The starting design is an 81-residue helical minibinder, modelled with its second and third helices lying against the swarming motility protein YbiA from Acrasis kona. All structures and changes in binding described here are computed, not measured.

Target sequence: MGGPALIDGKLVRATDNFHAAKFKVDGVEYYSSENYFQCAKCVDENEKESVRHSGTGGDVWMAGARVKLRKDWEIVKVREMYVGCKAKYEQNSNLKNELISTSGPITFSGSTWFWCKWNGKITELLREELKEPELQDESKILEIRKEIENYEQEQAGLSDTERDKKTYDPYM

Starting design: QALLQEALAIAENFDRSDKANSIEGLDDLFAFFEEQSDAISAAFASMDPEAAARIFARFSAYFDHFQRQYNRLLRRRERQQ

This is the structural model for those sequences.
Amino acid sequence: MGGPALIDGKLVRATDNFHAAKFKVDGVEYYSSENYFQCAKCVDENEKESVRHSGTGGDVWMAGARVKLRKDWEIVKVREMYVGCKAKYEQNSNLKNELISTSGPITFSGSTWFWCKWNGKITELLREELKEPELQDESKILEIRKEIENYEQEQAGLSDTERDKKTYDPYM
Amino acid sequence: QALLQEALAIAENFDRSDKANSIEGLDDLFAFFEEQSDAISAAFASMDPEAAARIFARFSAYFDHFQRQYNRLLRRRERQQ
Repeated sequence: MGGPALIDGKLVRATDNFHAAKFKVDGVEYYSSENYFQCAKCVDENEKESVRHSGTGGDVWMAGARVKLRKDWEIVKVREMYVGCKAKYEQNSNLKNELISTSGPITFSGSTWFWCKWNGKITELLREELKEPELQDESKILEIRKEIENYEQEQAGLSDTERDKKTYDPYM
Repeated sequence: QALLQEALAIAENFDRSDKANSIEGLDDLFAFFEEQSDAISAAFASMDPEAAARIFARFSAYFDHFQRQYNRLLRRRERQQ
């Protein structure tokens, strides 16, 4: 959840997770990166179908709030945001080109500090990965991939009690 | 914009109530906001993007918390079978 980001003095609509964009992940069609993200929460296939057809922005965000979460959601949620965003940009060349034409720092707002941070890191990673290989900042790619792995390893190493303590903050 | 401030107050008051600690209370809250979804979306669409972002950030914080609490309660119920 989050976006659009401010980059090079402009709000970049392609970075808005609510922006309508069709793409497929594992053969299933989605209608925005937020749509994919909220669907990725679901254990129940009927609930997932309801969420997938609920909208692209605020509607799908609201629909995803009440689903029964997969048990490992806190571990995988950053990766799932990346997967949906990657598919969006790879399969929508106009959005990809809008992102890779930027160069400055990527600043997200309109979300918690957690998601502003991770949407920023995910979008920086994708901006590099989507360029031709000779134009990529390879060290930045490896750094952010490692940060995502470290987040997942940290979450996986927590007990349910420990995870509940670390993730509870109504203002995060 | 008045509608969105009222909606935030409802979320804030709910968070302080005993209902936020029950599956039924959280179900009722989610249903209420689902019914208001079109009006809330229209209100966001009609306002300045930076102001909308600030309000939406507050909603996001409440709903992330509510979703985590809801699923914590559902998991506890399952373990008690």

On binder helix 2, Phe30 and Glu34 meet the target's Arg66. On helix 3, Phe56 and Phe63 rest against target Trp61, while Gln67 and Asn71 hydrogen-bond to the target's backbone. Each variant edits the baseline, the best binder so far, which is initially this design.

How is A61H expected to bind relative to the baseline?

Prediction: Likely comparably. Binder Ala61, on helix 3, only grazes target Thr112, Pro170 and Met172. Histidine leans on target Tyr171 and hydrogen-bonds to it, but these contacts bring no clear benefit, and alanine stays.

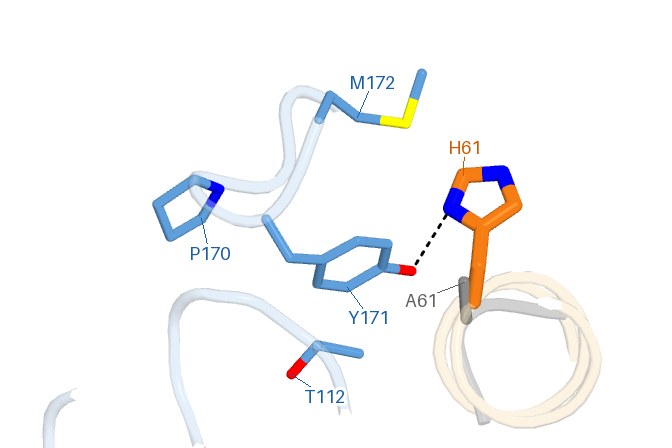
A61H near target Thr112, Pro170, Tyr171 and Met172, with the old side chain gray, the new one orange and target residues blue. Only one of the repeated predictions is pictured each time, with dashes for its possible hydrogen bonds; the text goes by what most predictions agree on, which may be fewer bonds.

Do F59V and L74E together strengthen binding?

Prediction: No, modelled binding gets weaker. On binder helix 3, Val59 settles against target Trp61, which Phe59 only brushed, while Glu74 loses leucine's light touch on target Lys68. Binder Arg68 also lets go of target Thr167. Reduced hydrophobic bulk may be the cost, but neither edit can be blamed alone, and both are dropped.

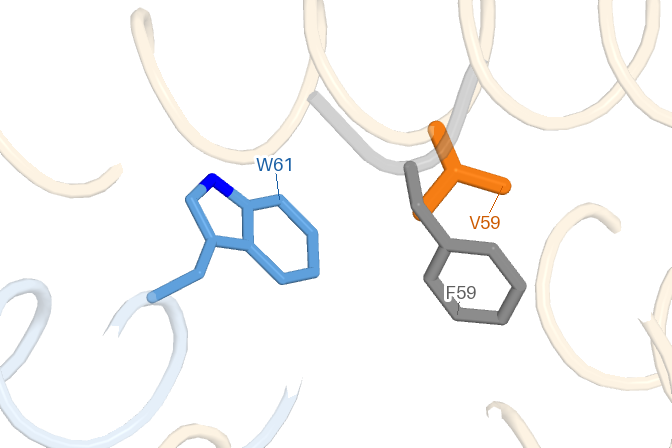
F59V beside target Trp61.

Does R72E weaken the interaction?

Prediction: Yes, it is expected to. Binder Arg72, on helix 3, forms a salt bridge with target Asp164. Glutamate puts a negative charge beside that aspartate, probably turning attraction into repulsion. The baseline stands.

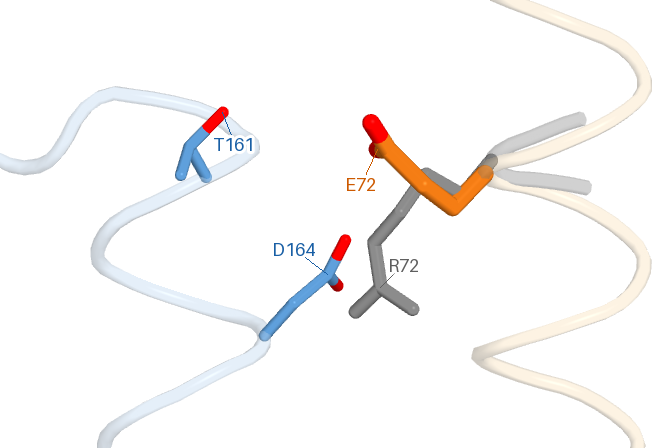
R72E with target Thr161 and Asp164.

What is the expected affinity change for the E78Q variant?

Prediction: A decrease. Binder Glu78, late in helix 3, makes a salt bridge to target Lys68. Glutamine is similar in size but neutral and hardly meets the lysine, suggesting that the charge matters. Glu78 stays.

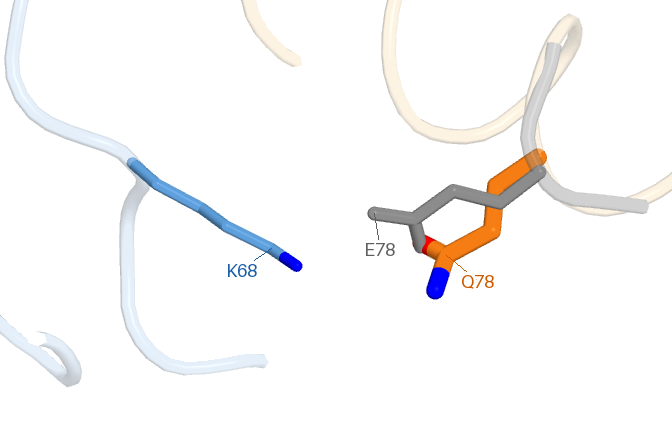
E78Q beside target Lys68.

How does E78D change binding?

Prediction: It leaves computed binding about as it is. Aspartate is shorter than glutamate but preserves the salt bridge to target Lys68, so charge appears to count for more than reach here. The baseline is unchanged.

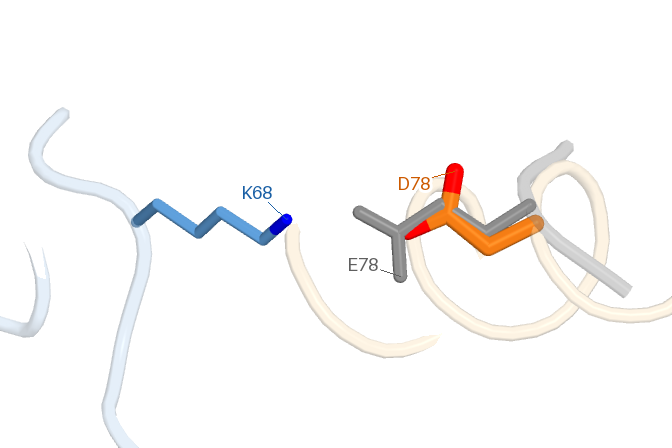
E78D beside target Lys68.

How is F33L expected to fare against the baseline?

Prediction: Binding is likely impaired. Binder Phe33, on helix 2, lies against target Met62, which leucine scarcely reaches, and binder Ala57 loses its contact with target Gly110. The broad aromatic ring probably covers the methionine better, and it is retained.

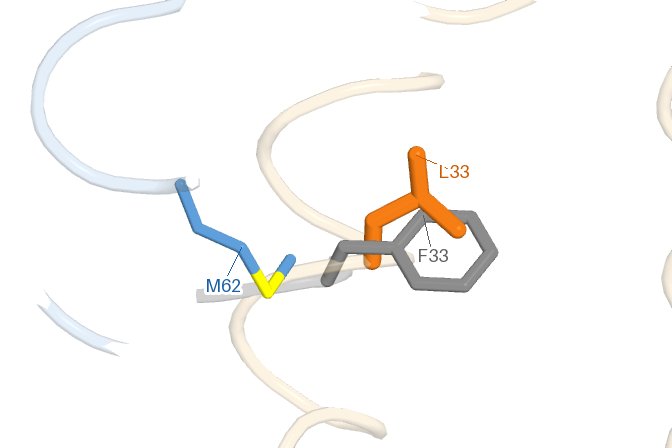
F33L beside target Met62.

Does combining S37G and E78A strengthen binding?

Prediction: No, binding is expected to weaken. The binder gives up both the hydrogen bond from Ser37, on helix 2, to target Asp59 and the salt bridge to target Lys68. Glycine may also loosen the helix. The result agrees with E78Q, but the share due to S37G is unknown. Neither edit is kept.

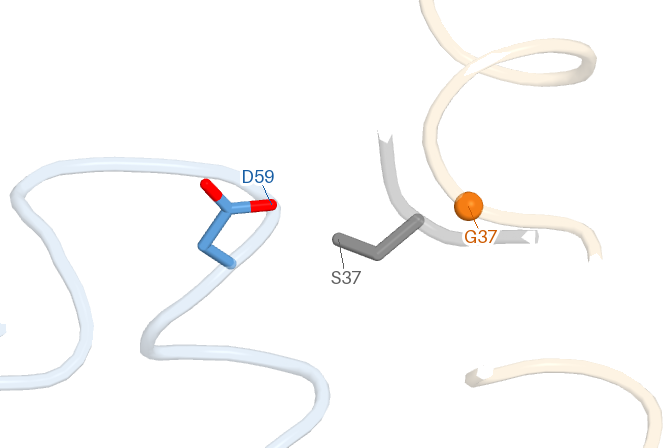
S37G beside target Asp59.

Does R72L weaken the interaction?

Prediction: No, the modelled interaction is essentially unaffected. Leucine forfeits the salt bridge to target Asp164, while binder Glu12 and Tyr62 gain hydrogen bonds to target Tyr171, which may compensate. Set beside R72E, this suggests that a repelling charge costs more than a missing bridge. Both variants lose the contact between binder Arg68 and target Thr167, so that loss cannot explain their difference. Arg72 remains.

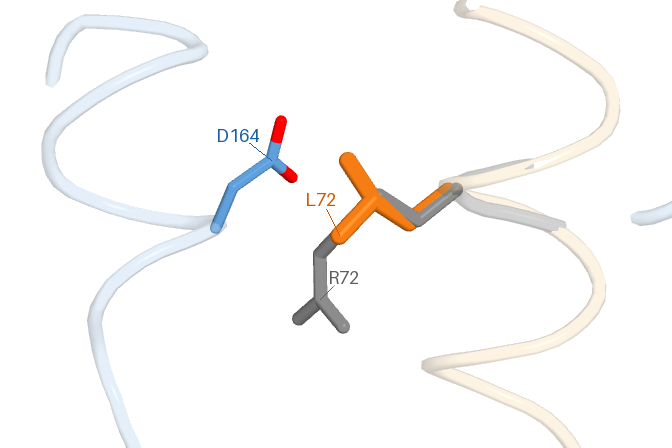
R72L beside target Asp164.

What affinity change is expected for R68V with E78F?

Prediction: A large decrease. In the baseline, binder Arg68 on helix 3 hydrogen-bonds to the backbone of target Thr167, though it sits near the target's like-charged Lys77, and binder Glu78 pairs with target Lys68. Nonpolar side chains can supply neither bond. The variant cannot be placed reliably on the target, so its contacts and each edit's role are unknown. It is discarded.

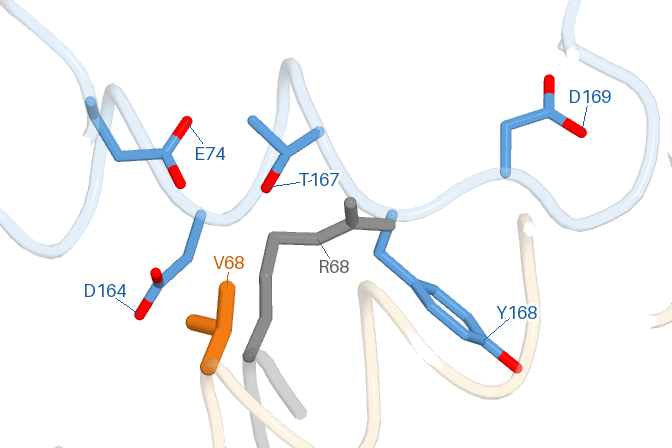
R68V with target Glu74, Asp164, Thr167, Tyr168 and Asp169.

How do A57T and N71L together change binding?

Prediction: They sharply erode computed binding. On binder helix 3, Ala57 fits against the target loop at Gly110 and Ser111, and Asn71 hydrogen-bonds to the backbone of target Val67 and Leu69. Branched threonine might crowd the loop, and leucine lacks the amide for those bonds. With no trustworthy model of the complex, either explanation is tentative. The baseline holds.

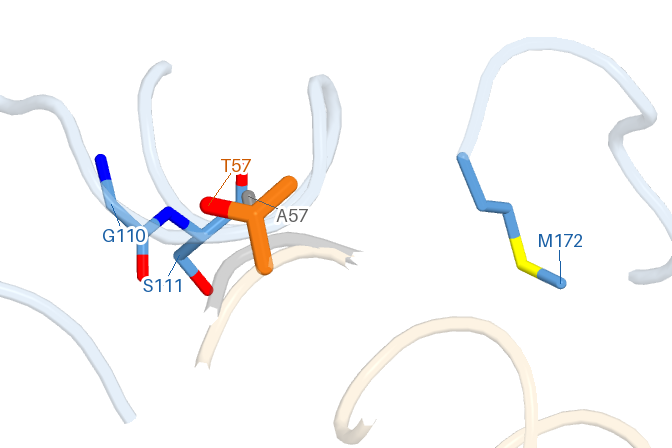
A57T with target Gly110, Ser111 and Met172.

What is the expected binding outcome of D27L?

Prediction: Likely improved over the baseline. Binder Asp27, on helix 2, only skims target Arg66, and leucine makes no lasting contact with the target. Elsewhere, binder Leu74 settles onto target Lys68, and binder Arg68 loses its hydrogen bond to target Thr167. The contacts do not clearly explain the gain, though leucine's greater preference for helices may help. D27L joins the baseline.

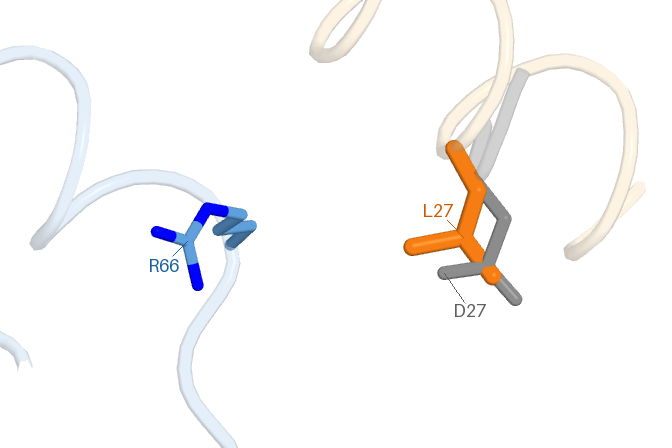
D27L near target Arg66.

Do A31D and Y62W together strengthen binding?

Prediction: Yes, modelled binding is stronger. On binder helix 2, Asp31 makes a salt bridge to target Arg66 where alanine had no stable contact. On helix 3, Tyr62 lay against target Tyr168 and Pro170, whereas the larger Trp62 covers Pro170 and Tyr171. Binder Glu12 and Asp15 also engage Tyr171, although binder Gln67 loses its bonds to the target backbone. Charge pairing, aromatic packing or both could be responsible, and both edits are carried forward.

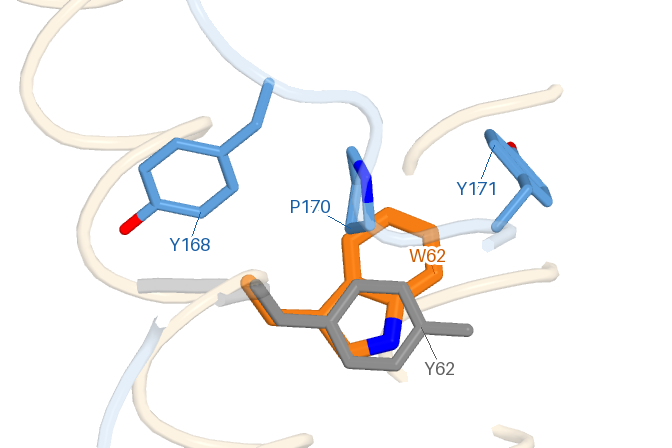
Y62W with target Tyr168, Pro170 and Tyr171.

Does E34F weaken the interaction?

Prediction: Yes, the computed interaction weakens. Binder Glu34, on helix 2, lies along target Arg66 in a salt bridge. Phenylalanine instead rests on target Asp59, and binder Asp38 ends up near that same acid. Trading a charge pair for these poorer matches probably explains the loss. Glu34 stays.

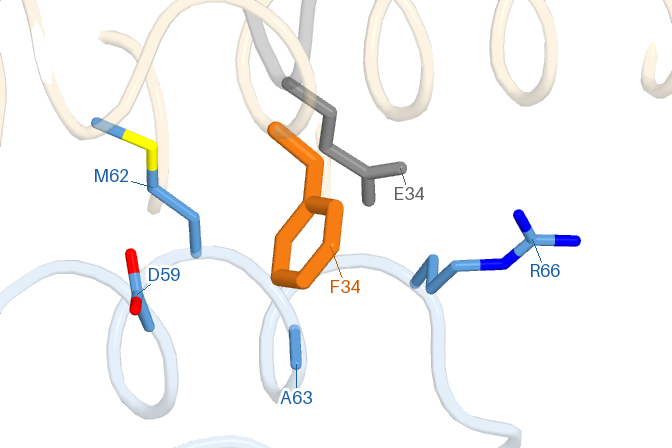
E34F with target Asp59, Met62, Ala63 and Arg66.

What is the expected affinity change for the S60A variant?

Prediction: An increase. Binder Ser60, on helix 3, lightly touches target Trp61, Gly110, Ser111 and Thr112. Alanine's contacts are similarly faint, with target Met1 replacing Gly110, so they explain little. Alanine may steady the helix or avoid burying an unpaired hydroxyl. S60A enters the baseline.

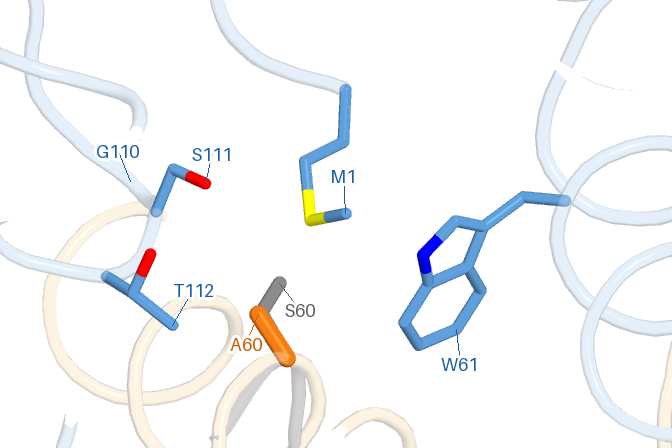
S60A with target Met1, Trp61, Gly110, Ser111 and Thr112.

How does N71Q change binding?

Prediction: It is expected to erode binding. Glutamine keeps asparagine's hydrogen bonds to the backbone of target Val67 and Leu69, but contacts shift elsewhere. Binder Leu27 and Tyr70 gain contacts with target Arg66, while binder Asp15, His65 and Gln67 lose theirs with target Tyr171, Pro170 and Leu69, respectively. The longer side chain may nudge helix 3 into a less favorable position. Asn71 is retained.

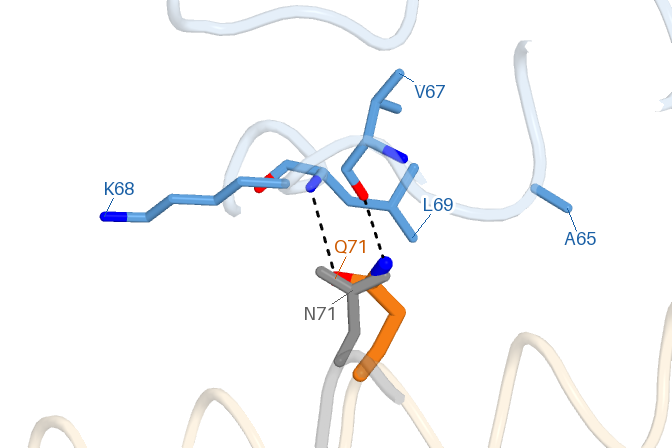
N71Q with target Ala65, Val67, Lys68 and Leu69.

The best design overall carries D27L, A31D, S60A and Y62W. It is predicted to bind far better than the starting design, and its interface is modelled with confidence.

Final design: QALLQEALAIAENFDRSDKANSIEGLLDLFDFFEEQSDAISAAFASMDPEAAARIFARFAAWFDHFQRQYNRLLRRRERQQ

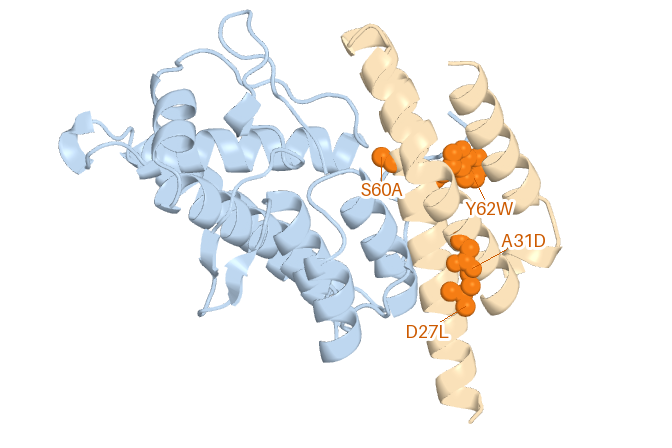
The final complex, with the target pale blue, the binder pale orange and side chains that differ from the start as orange spheres.

Against this target, the predictions favor a binder with an aromatic center and well-matched charges around it. Binder Phe30, Phe56 and Phe63 cover the target patch formed by Phe18, Trp61, Met62, Ala65 and Arg66. Acids are favored at binder position 34, facing target Arg66, and at 78, where either glutamate or aspartate pairs with target Lys68. Binder Asp31 and Trp62 are favored as a pair, reaching target Arg66 and the loop at Pro170 and Tyr171. Elsewhere on the binder, the predictions prefer a short amide, asparagine, at 71 to bond with the target backbone, and phenylalanine over leucine at 33. Leu27 and Ala60 help despite little direct contact, perhaps by supporting their helices.

The predictions argue against an acid at binder position 72, opposite target Asp164, and against removing the negative charge at 34 or 78. They most strongly disfavor R68V with E78F and A57T with N71L, both of which put nonpolar side chains where the binder made polar bonds to the target.